# Reading a minibinder's interface with ribonuclease P protein

The target, the ribonuclease P protein component from Bacteroidota: MCVKVKNYLYQSNYSTKVPAKFNKQERLCSKKQIDLLFQKGSSTIAFPLKLIYMETELAYVKPCQAMFVVPKRSFKKAHDRNKLKRRMREAYRLNKNALYEALNLKNKKIILSFLFVGKKAEEYKEIETAIILQLKKIEVALKPVK

The starting design, an 82-residue minibinder: MSLRELFRRFIRLLRRSGLLDLLTDSEMRQLADNFEDMYFLFEAAFEDEDDDGDDDEDEERFEEEFLEFMFDMIARILAARQ

Folding the sequences together gives this model.
């Protein structure tokens, strides 16, 4: 192991700051997803959403765990971001069952992050259409376990 | 700053620390292709649902925290490769 890498790890552990007002399970999921995205990223786009997804074996993930992301750079007001997140969550909840059944049948766990990439708020119908397309793409991409 | 400028700053950080030379071409490509997505995922992980914009003005501090997180991630992944 390189001395430079060991030195950085020591310094990093010394300055371990995490904002206190966030759900621990969501923080762990996002950290793991960022690690996995660095190593082996998978994504697909159906405007106004980009879906980042990856198979996982993390114990706390029930066959599917979804996160909904609206960038602060695109929407400065929390009210606007929370409204979009609620729309994405609702569309997901209404349309997720076929994917859950496919994941259970194949004994797979998956993490999903729906990233809003539009520049203005979209109506629920456009968001739902994108989610339905993206969930179907994952369902089709699933392969049987040998 | 723009996310492109933030990425360039991150690359300079990796170069100065000597970690940049330890990345494979595939890892470099994944980093370059996904840096913006990683930023948005990181931002979402620490977002307060009640944040009405008061803390948005400390963008520079948040960007430094993101770069520290990314640097720590790279270092851990490189250390575990051995």

The site combined a hydrophobic surface, including target Ile34, Phe38, Ile52, Val69 and Leu115, with a basic patch around target Lys72, Arg73, Arg81 and Lys85. The binder met it mainly with helix 2, helix 3 and the acidic loop between them. Every structure and every effect described here was computed, not measured.

## Helix 2 and the hydrophobic surface

Trial 1 was p.Glu43Pro + p.Ala75Val, and in this variant predicted binding was far weaker than in the starting design. Binder Glu43, in helix 2, had rested against target Lys72 and hydrogen-bonded to its backbone, while binder Ala75 only grazed target Val5 and Leu9. The variant could not be placed reliably. Proline cannot make that hydrogen bond and tends to distort helices, so it was the likelier culprit.

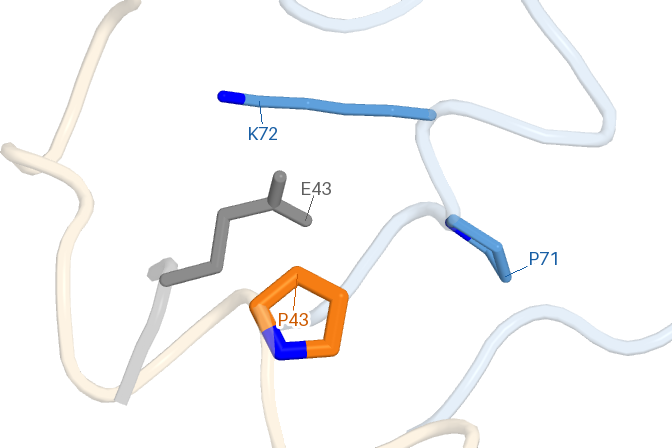
Binder p.Glu43Pro beside target Pro71 and Lys72, with the old side chain in gray, the new one in orange and target residues in blue. The close-ups each come from a single predicted structure, whose polar contacts are dashed; the text counts only contacts that most of the models share.

Trial 2 put p.Ala44Asn + p.Met73Ala on the binder; predicted affinity increased, and this became the current lead. In helix 2, Asn44 kept alanine's contact with target Val69 and added a hydrogen bond to target Lys85. In helix 3, Met73 had spread over target Ile34, Asp35 and Phe38, whereas Ala73 touched only Phe38. The pose shifted: binder Glu27 and Leu31 eased off target Phe38, binder Gln30 hydrogen-bonded to its backbone, and binder Leu41 reached target Ser113. The new amide, the reduced bulk or both may have helped.

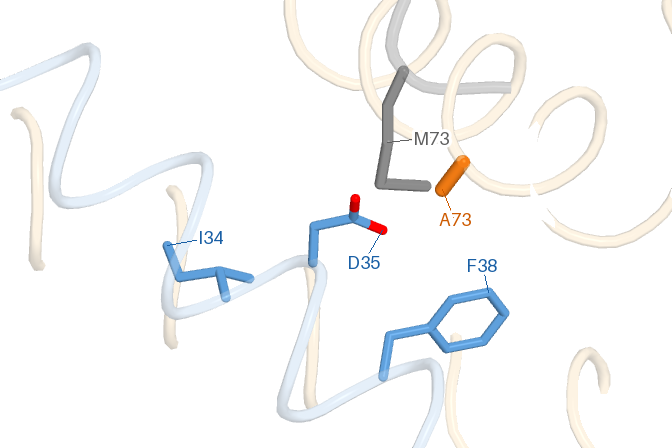
Binder p.Met73Ala with target Ile34, Asp35 and Phe38.

## The acidic loop and its flanking helices

Trial 3 was p.Met28Arg + p.Glu47Gly + p.Asp51Ser, which, put simply, was predicted to make the binder stick less tightly than the current lead. The loop's Glu47 had lain against target Lys72 and formed salt bridges with target Arg81 and Lys85, and glycine lost all of that. Binder Ser51 gained a backbone hydrogen bond to target Arg81, and binder Glu49 paired with target Lys85, apparently without making up the difference. Binder position 28 had no steady contact either way.

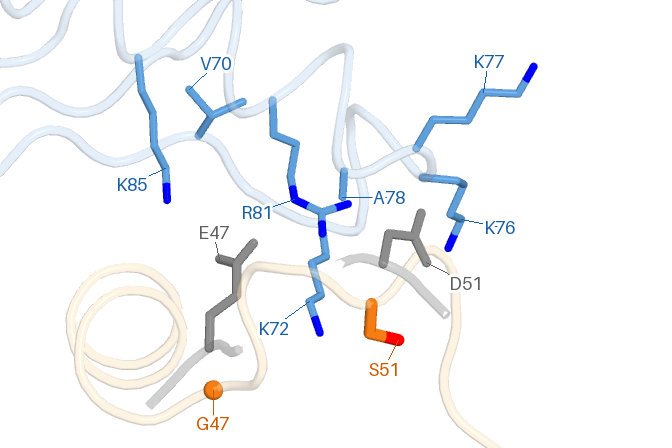
Binder p.Asp51Ser + p.Glu47Gly among target residues including Lys72, Ala78, Arg81 and Lys85.

In trial 4, what p.Phe46Ile + p.Glu47Lys + p.Ala73Asn did to predicted binding was weaken it greatly, leaving no trustworthy pose. Binder Phe46, at the end of helix 2, had leaned on target Arg27 and Lys31. Binder Lys47 would bring positive charge toward target Arg81 and Lys85, and binder Asn73 a polar group against target Phe38. Any of these changes could have contributed.

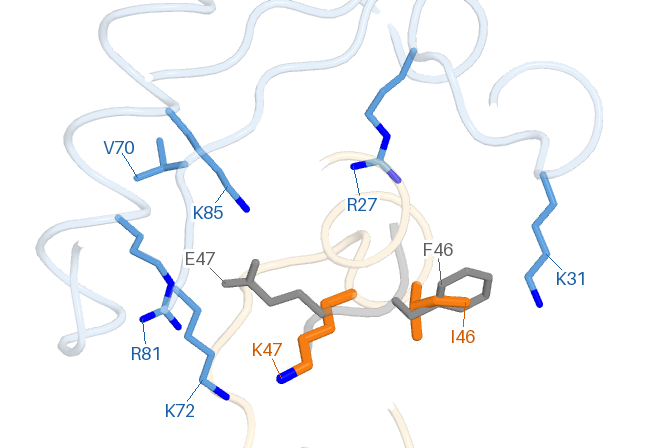
Binder p.Glu47Lys + p.Phe46Ile with target Arg27, Lys31, Lys72, Arg81 and Lys85.

Trial 5, p.Leu31Val + p.Ala73Tyr versus the current lead, was computed to be far worse. Binder Leu31 had brushed target Phe38 and binder Ala73 had sat against it, but the variant found no dependable placement. Tyrosine may have been too bulky there, and valine, which favors helices less than leucine does, may have unsettled helix 2.

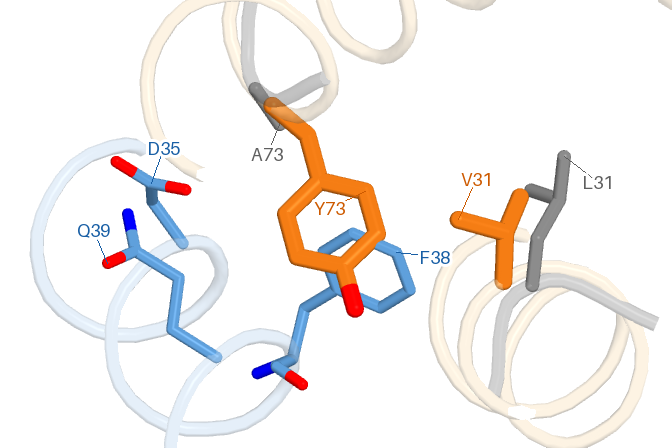
Binder p.Ala73Tyr + p.Leu31Val laid onto the earlier design's pose, with target Asp35, Phe38 and Gln39.

Trial 6 was p.Ala45Trp + p.Ile74Leu + p.Ile77Val, and honestly, the prediction looked like a step backward. Where binder Ala45 had hardly reached the target, tryptophan covered target Ser30, Lys31 and Ile34 and hydrogen-bonded to the backbone of target Cys29. However, binder Phe46 lost its contacts, and binder Leu74, Val77 and Gln30 all loosened or lost their hold on target Phe38. The added surface seemingly did not repay those losses.

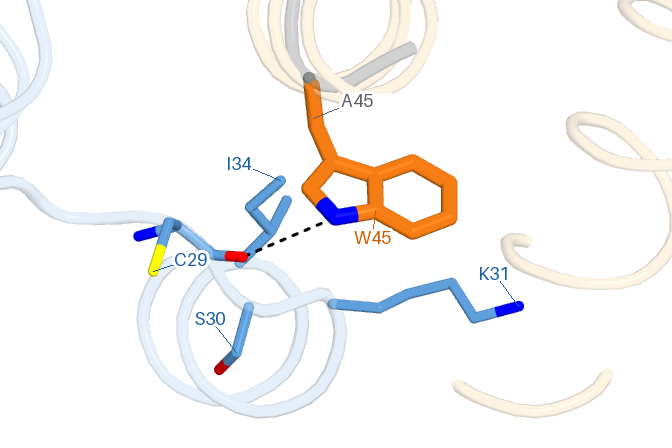
Binder p.Ala45Trp with target Cys29, Ser30, Lys31 and Ile34.

In trial 7's p.Glu47Ile + p.Ile74Leu variant, the modelled association was weaker than in the current lead. Binder Ile47 still touched target Lys72 but had no charge to offer target Arg81 and Lys85. Binder Leu74 again only skimmed target Phe38, and binder Gln30 again lost its hydrogen bond. With both regions disturbed, neither mutation could take the blame alone.

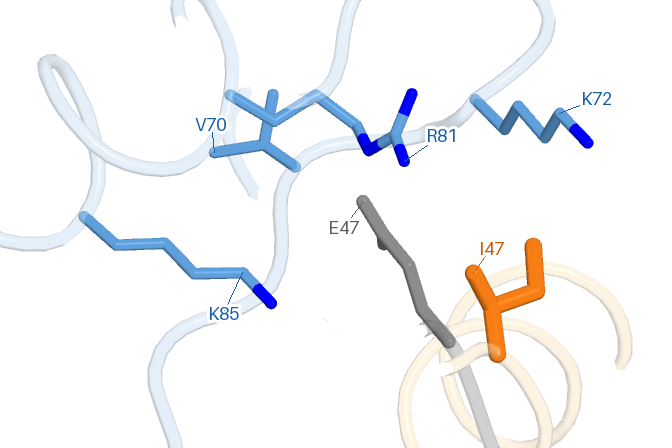
Binder p.Glu47Ile with target Val70, Lys72, Arg81 and Lys85.

Trial 8 put p.Asp37Trp + p.Phe40Val + p.Phe69Tyr on the binder; predicted affinity fell sharply, and no convincing pose emerged. Binder Asp37 had formed a salt bridge with target Lys50 while touching target Ile52 and Leu115. Binder Phe40 had covered target Pro71, Arg73 and Leu115, and binder Phe69 had covered target Lys31, Ile34 and Asp35. Removing a charge pair while reshaping so much packing was probably more than the interface could absorb.

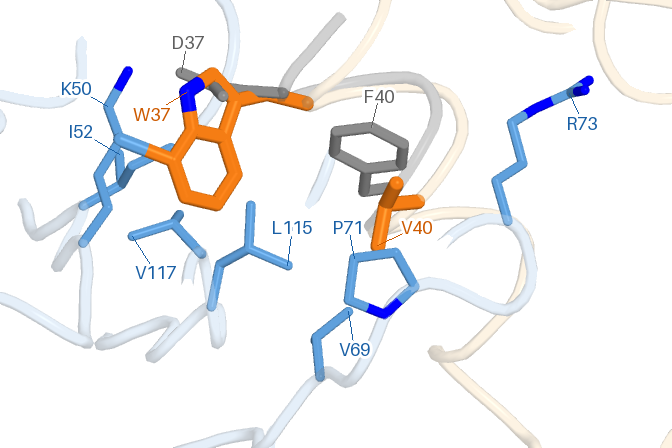
Binder p.Asp37Trp + p.Phe40Val among target residues including Lys50, Ile52, Pro71, Arg73 and Leu115.

Trial 9, p.Ser2Trp + p.Glu47Tyr + p.Arg76Ala, was predicted to make the binder hold on less tightly. Binder Trp2 settled against target Arg73, but binder Leu3 lost that same contact. Binder Tyr47 stayed on target Lys72 without glutamate's salt bridges, and binder Ala76 gave up arginine's bridge to target Asp35. A new pairing of binder Glu59 with target Arg73 apparently did not offset these changes.

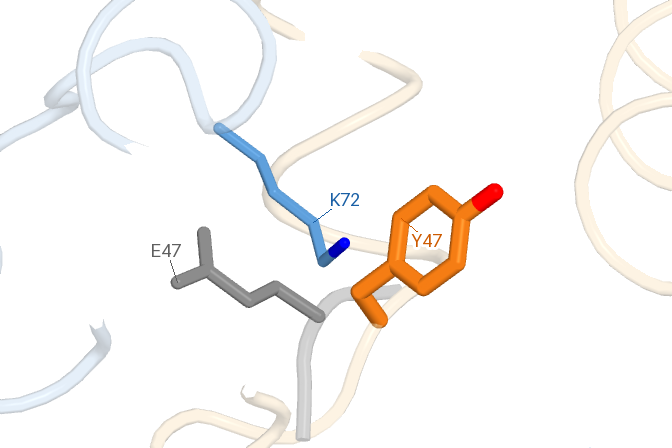
Binder p.Glu47Tyr beside target Lys72, with the old binder laid onto the new pose.

## Around target Phe38 and the interface rim

In trial 10, the predicted effect of p.Asp48Asn + p.Glu59Leu + p.Ile77Arg was to strengthen binding, and all three were carried forward in the current lead. Binder Ile77 had rested on target Phe38 and Gln39. Arginine, long and rich in donors, hydrogen-bonded to the Phe38 backbone and to Gln39, while binder Leu31 closed onto Phe38. Binder positions 48 and 59 had no steady contacts before or after, so Arg77 was the most visible explanation, though an unproven one.

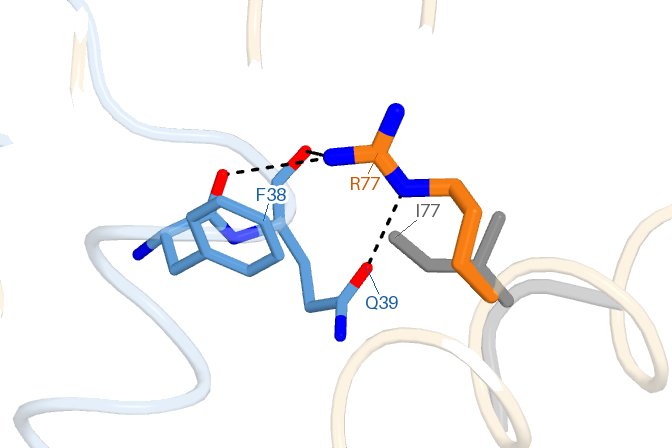
Binder p.Ile77Arg with target Phe38 and Gln39.

Trial 11 set p.Leu3Tyr + p.Leu31Val + p.Asp50Phe against the current lead, and the computed result was far worse, with no reliable pose. Binder Leu3, in helix 1, had touched target Arg73, binder Leu31 had touched target Phe38, and binder Asp50 had grazed target Ala78. Valine at 31 had now accompanied two collapses, although a bulkier residue 3 or a less acidic loop could also have mattered.

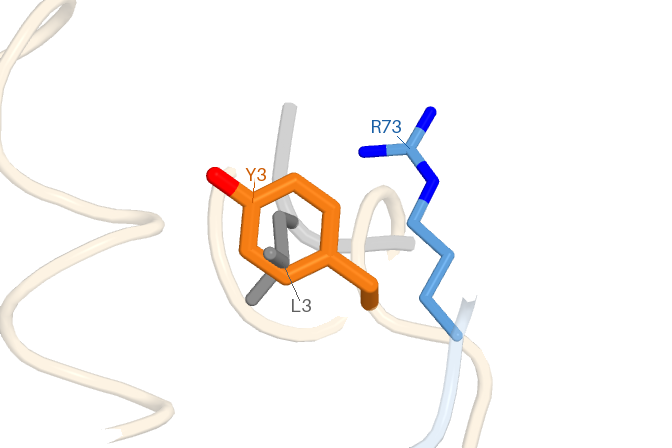
Binder p.Leu3Tyr beside target Arg73.

Trial 12's p.Phe46Trp + p.Phe69Asp + p.Met70Phe mutant frankly looked like a long step backward in the prediction, and its placement was uncertain. Binder Asp69 would replace an aromatic ring on target Ile34 with a negative charge close to target Asp35, a plausible mismatch. The other mutations enlarged side chains already in contact, binder Phe46 with target Arg27 and Lys31 and binder Met70 with target Phe38, so crowding was possible too.

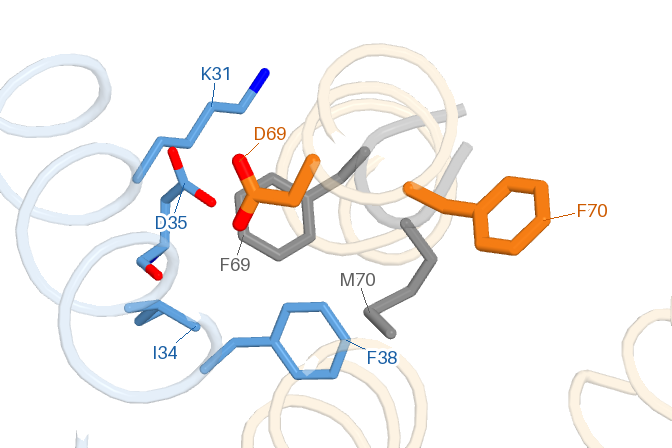
Binder p.Phe69Asp + p.Met70Phe laid onto the earlier design's pose, with target Lys31, Ile34, Asp35 and Phe38.

In trial 13's p.Glu49Gln + p.Glu65Asp variant, predicted binding was about as strong as in the current lead, which was retained. Binder residue 49 hydrogen-bonded to target Asn82 through its backbone, which glutamine could do just as glutamate had. Binder residue 65 made no steady contact in either form.

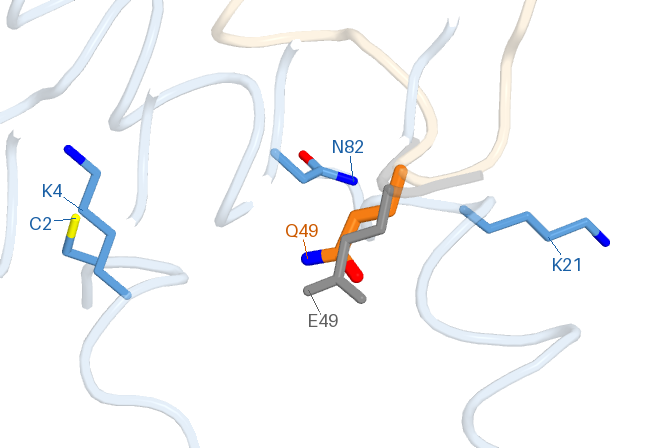
Binder p.Glu49Gln with target Cys2, Lys4, Lys21 and Asn82.

Trial 14 put p.Ser26Ala + p.Gln30His + p.Ala75Val on the binder; predicted affinity rose, making this the current lead. Binder His30 preserved glutamine's hydrogen bond to the backbone of target Phe38 and also packed against that residue, as a polar ring can. Binder Ala26 and Val75 made no steady contacts, so any contribution from them was presumably indirect. The tolerance of Val75 here also pointed further toward proline as the problem in trial 1.

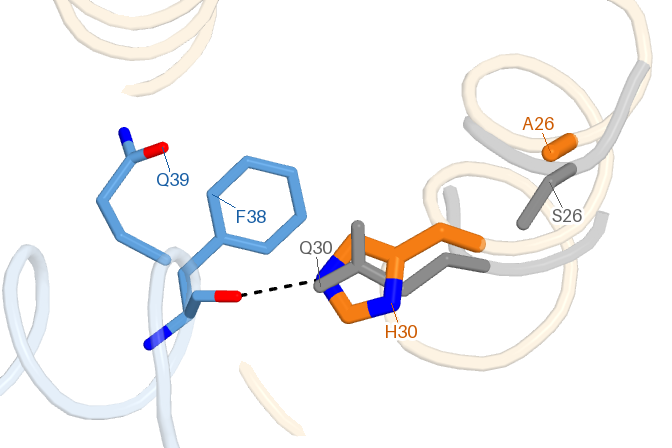
Binder p.Gln30His + p.Ser26Ala with target Phe38 and Gln39.

Trial 15 was p.Met38Phe + p.Ala73Gly, which, in short, was predicted to make the binder stick far less tightly. The binder's Met38 had touched target Phe38, and its replacement also reached target Ile34, Leu37 and Ile52. Yet binder Gly73 lost alanine's contact with target Phe38 and its backbone hydrogen bond to target Gln39. Binder Leu41 also came off target Ile34, and binder Ile74 off target Phe38. The new ring may have displaced its neighbors, or glycine may have loosened helix 3.

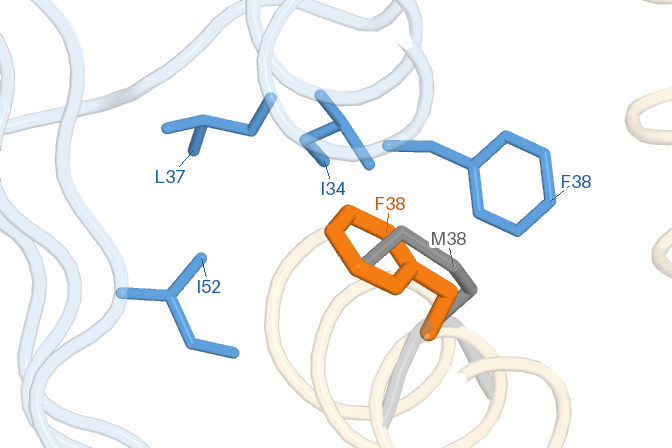
Binder p.Met38Phe with target Ile34, Leu37, Phe38 and Ile52.

## Along target Pro71, Lys72 and Arg73

In trial 16, what p.Phe40Val + p.Glu43Pro + p.Phe46Asn did to modelled binding was weaken it severely, and no credible pose remained. All three sat in helix 2, where binder Phe40 had covered target Pro71, Arg73 and Leu115, binder Glu43 had held the backbone of target Lys72, and binder Phe46 had touched target Lys31. Stripping the aromatic rings and inserting proline probably damaged both the packing and the helix.

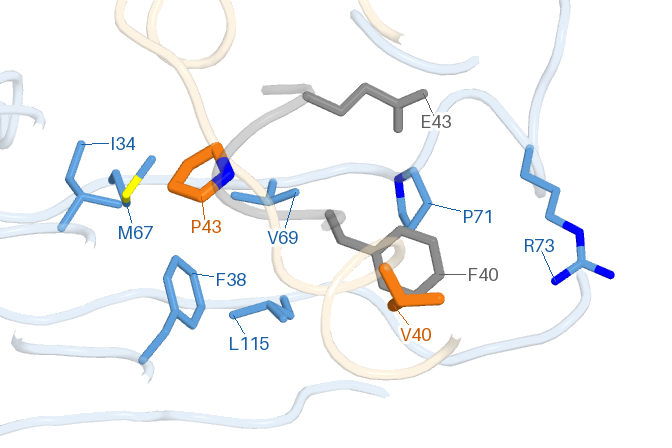
Binder p.Phe40Val + p.Glu43Pro among target residues including Val69, Pro71, Arg73 and Leu115.

Trial 17, p.Glu47Tyr + p.Arg76Tyr + p.Arg77Met versus the current lead, was computed to be roughly equivalent and was not kept. Binder Tyr47 stayed on target Lys72 but lost the salt bridges to target Arg81 and Lys85. Binder Tyr76 traded the bridge to target Asp35 for contact with target Gln39. Binder Arg77 by then only grazed Gln39, as did methionine. The contacts did not explain why losing those charge pairs cost so little.

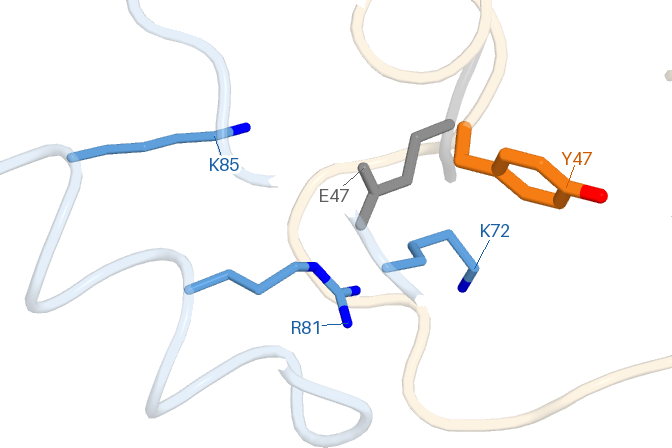
Binder p.Glu47Tyr with target Lys72, Arg81 and Lys85.

Trial 18 was p.Arg4Glu + p.Glu49Gln, and honestly, the prediction looked like a wash, so the current lead stood. The charge reversal in helix 1 fell at a position without steady target contact. Binder Gln49 once more kept the backbone hydrogen bond to target Asn82.

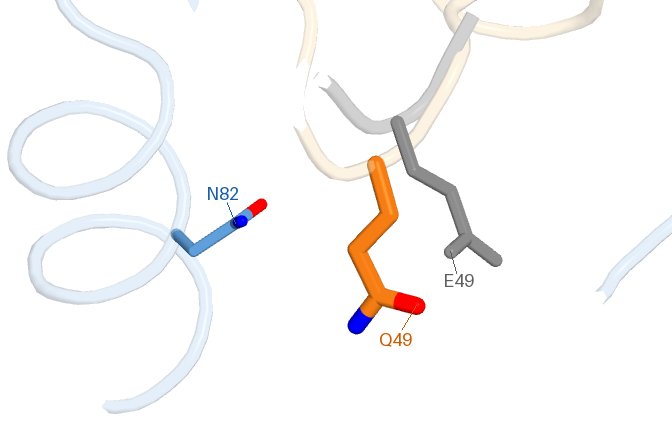
Binder p.Glu49Gln beside target Asn82.

In trial 19's p.Phe40Val + p.Ala73Leu variant, predicted binding was weaker than in the current lead. Binder Val40 still touched target Pro71 but no longer reached target Arg73 or Leu115, and binder Leu41 moved onto Leu115 at the expense of target Ile52 and Ser113. Binder Leu73 kept alanine's contacts and added target Asp35, which binder Phe69 lost. Valine's short reach was a likely cause, though leucine's bulk may have shared in it.

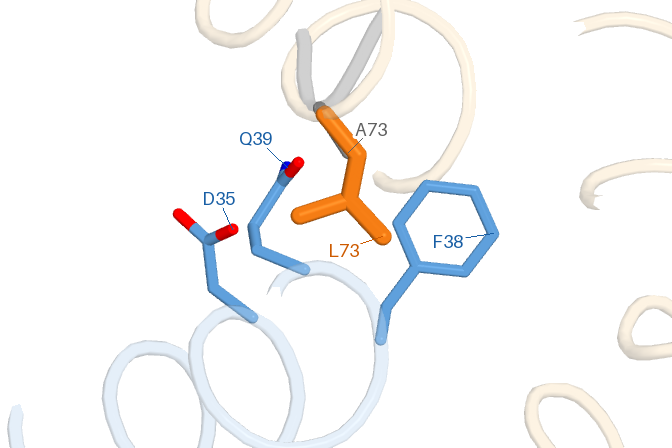
Binder p.Ala73Leu with target Asp35, Phe38 and Gln39, the old binder laid onto the new pose.

## The interface as a whole

The best design came from trial 14 and was predicted to bind far better than the start. It carried p.Ser26Ala + p.Gln30His + p.Ala44Asn + p.Asp48Asn + p.Glu59Leu + p.Met73Ala + p.Ala75Val + p.Ile77Arg.

Its sequence: MSLRELFRRFIRLLRRSGLLDLLTDAEMRHLADNFEDMYFLFENAFENEDDDGDDDEDLERFEEEFLEFMFDAIVRRLAARQ

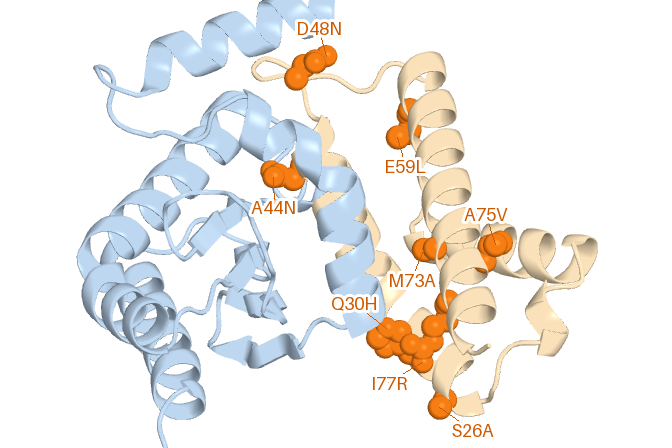
The whole final complex, with the target in pale blue, the binder in pale orange and side chains that differ from the start as orange spheres.

Because mutations always came in groups, the preferences at single positions remained inferences. The predictions favored surrounding target Phe38 with binder His30, Leu31, Asn34, Met38, Met70, Ala73 and Ile74: mostly moderate hydrophobic side chains, with a hydrogen-bonding ring at 30 and a small, helix-friendly residue at 73. Binder Leu41 and the aromatic Phe40, Phe46 and Phe69 supplied much of the remaining packing.

On the polar side, the predictions favored binder Asp37 opposite target Lys50, binder Glu43 on the backbone of target Lys72, and binder Asn44 hydrogen-bonded to target Lys85. An acid at binder position 47, facing target Arg81 and Lys85, was the safest choice, although tyrosine was tolerated in one combination. Binder positions 4, 49 and 65 accepted the substitutions tried.

The predictions disfavored designs with proline at binder position 43, valine at 31 or 40, lysine at 47, aspartate at 69, or any tested replacement for Ala73. Designs with larger rings at binder positions 38 and 45 gained local contacts yet fared worse, so new contacts looked worth having mainly when the packing around target Phe38 survived.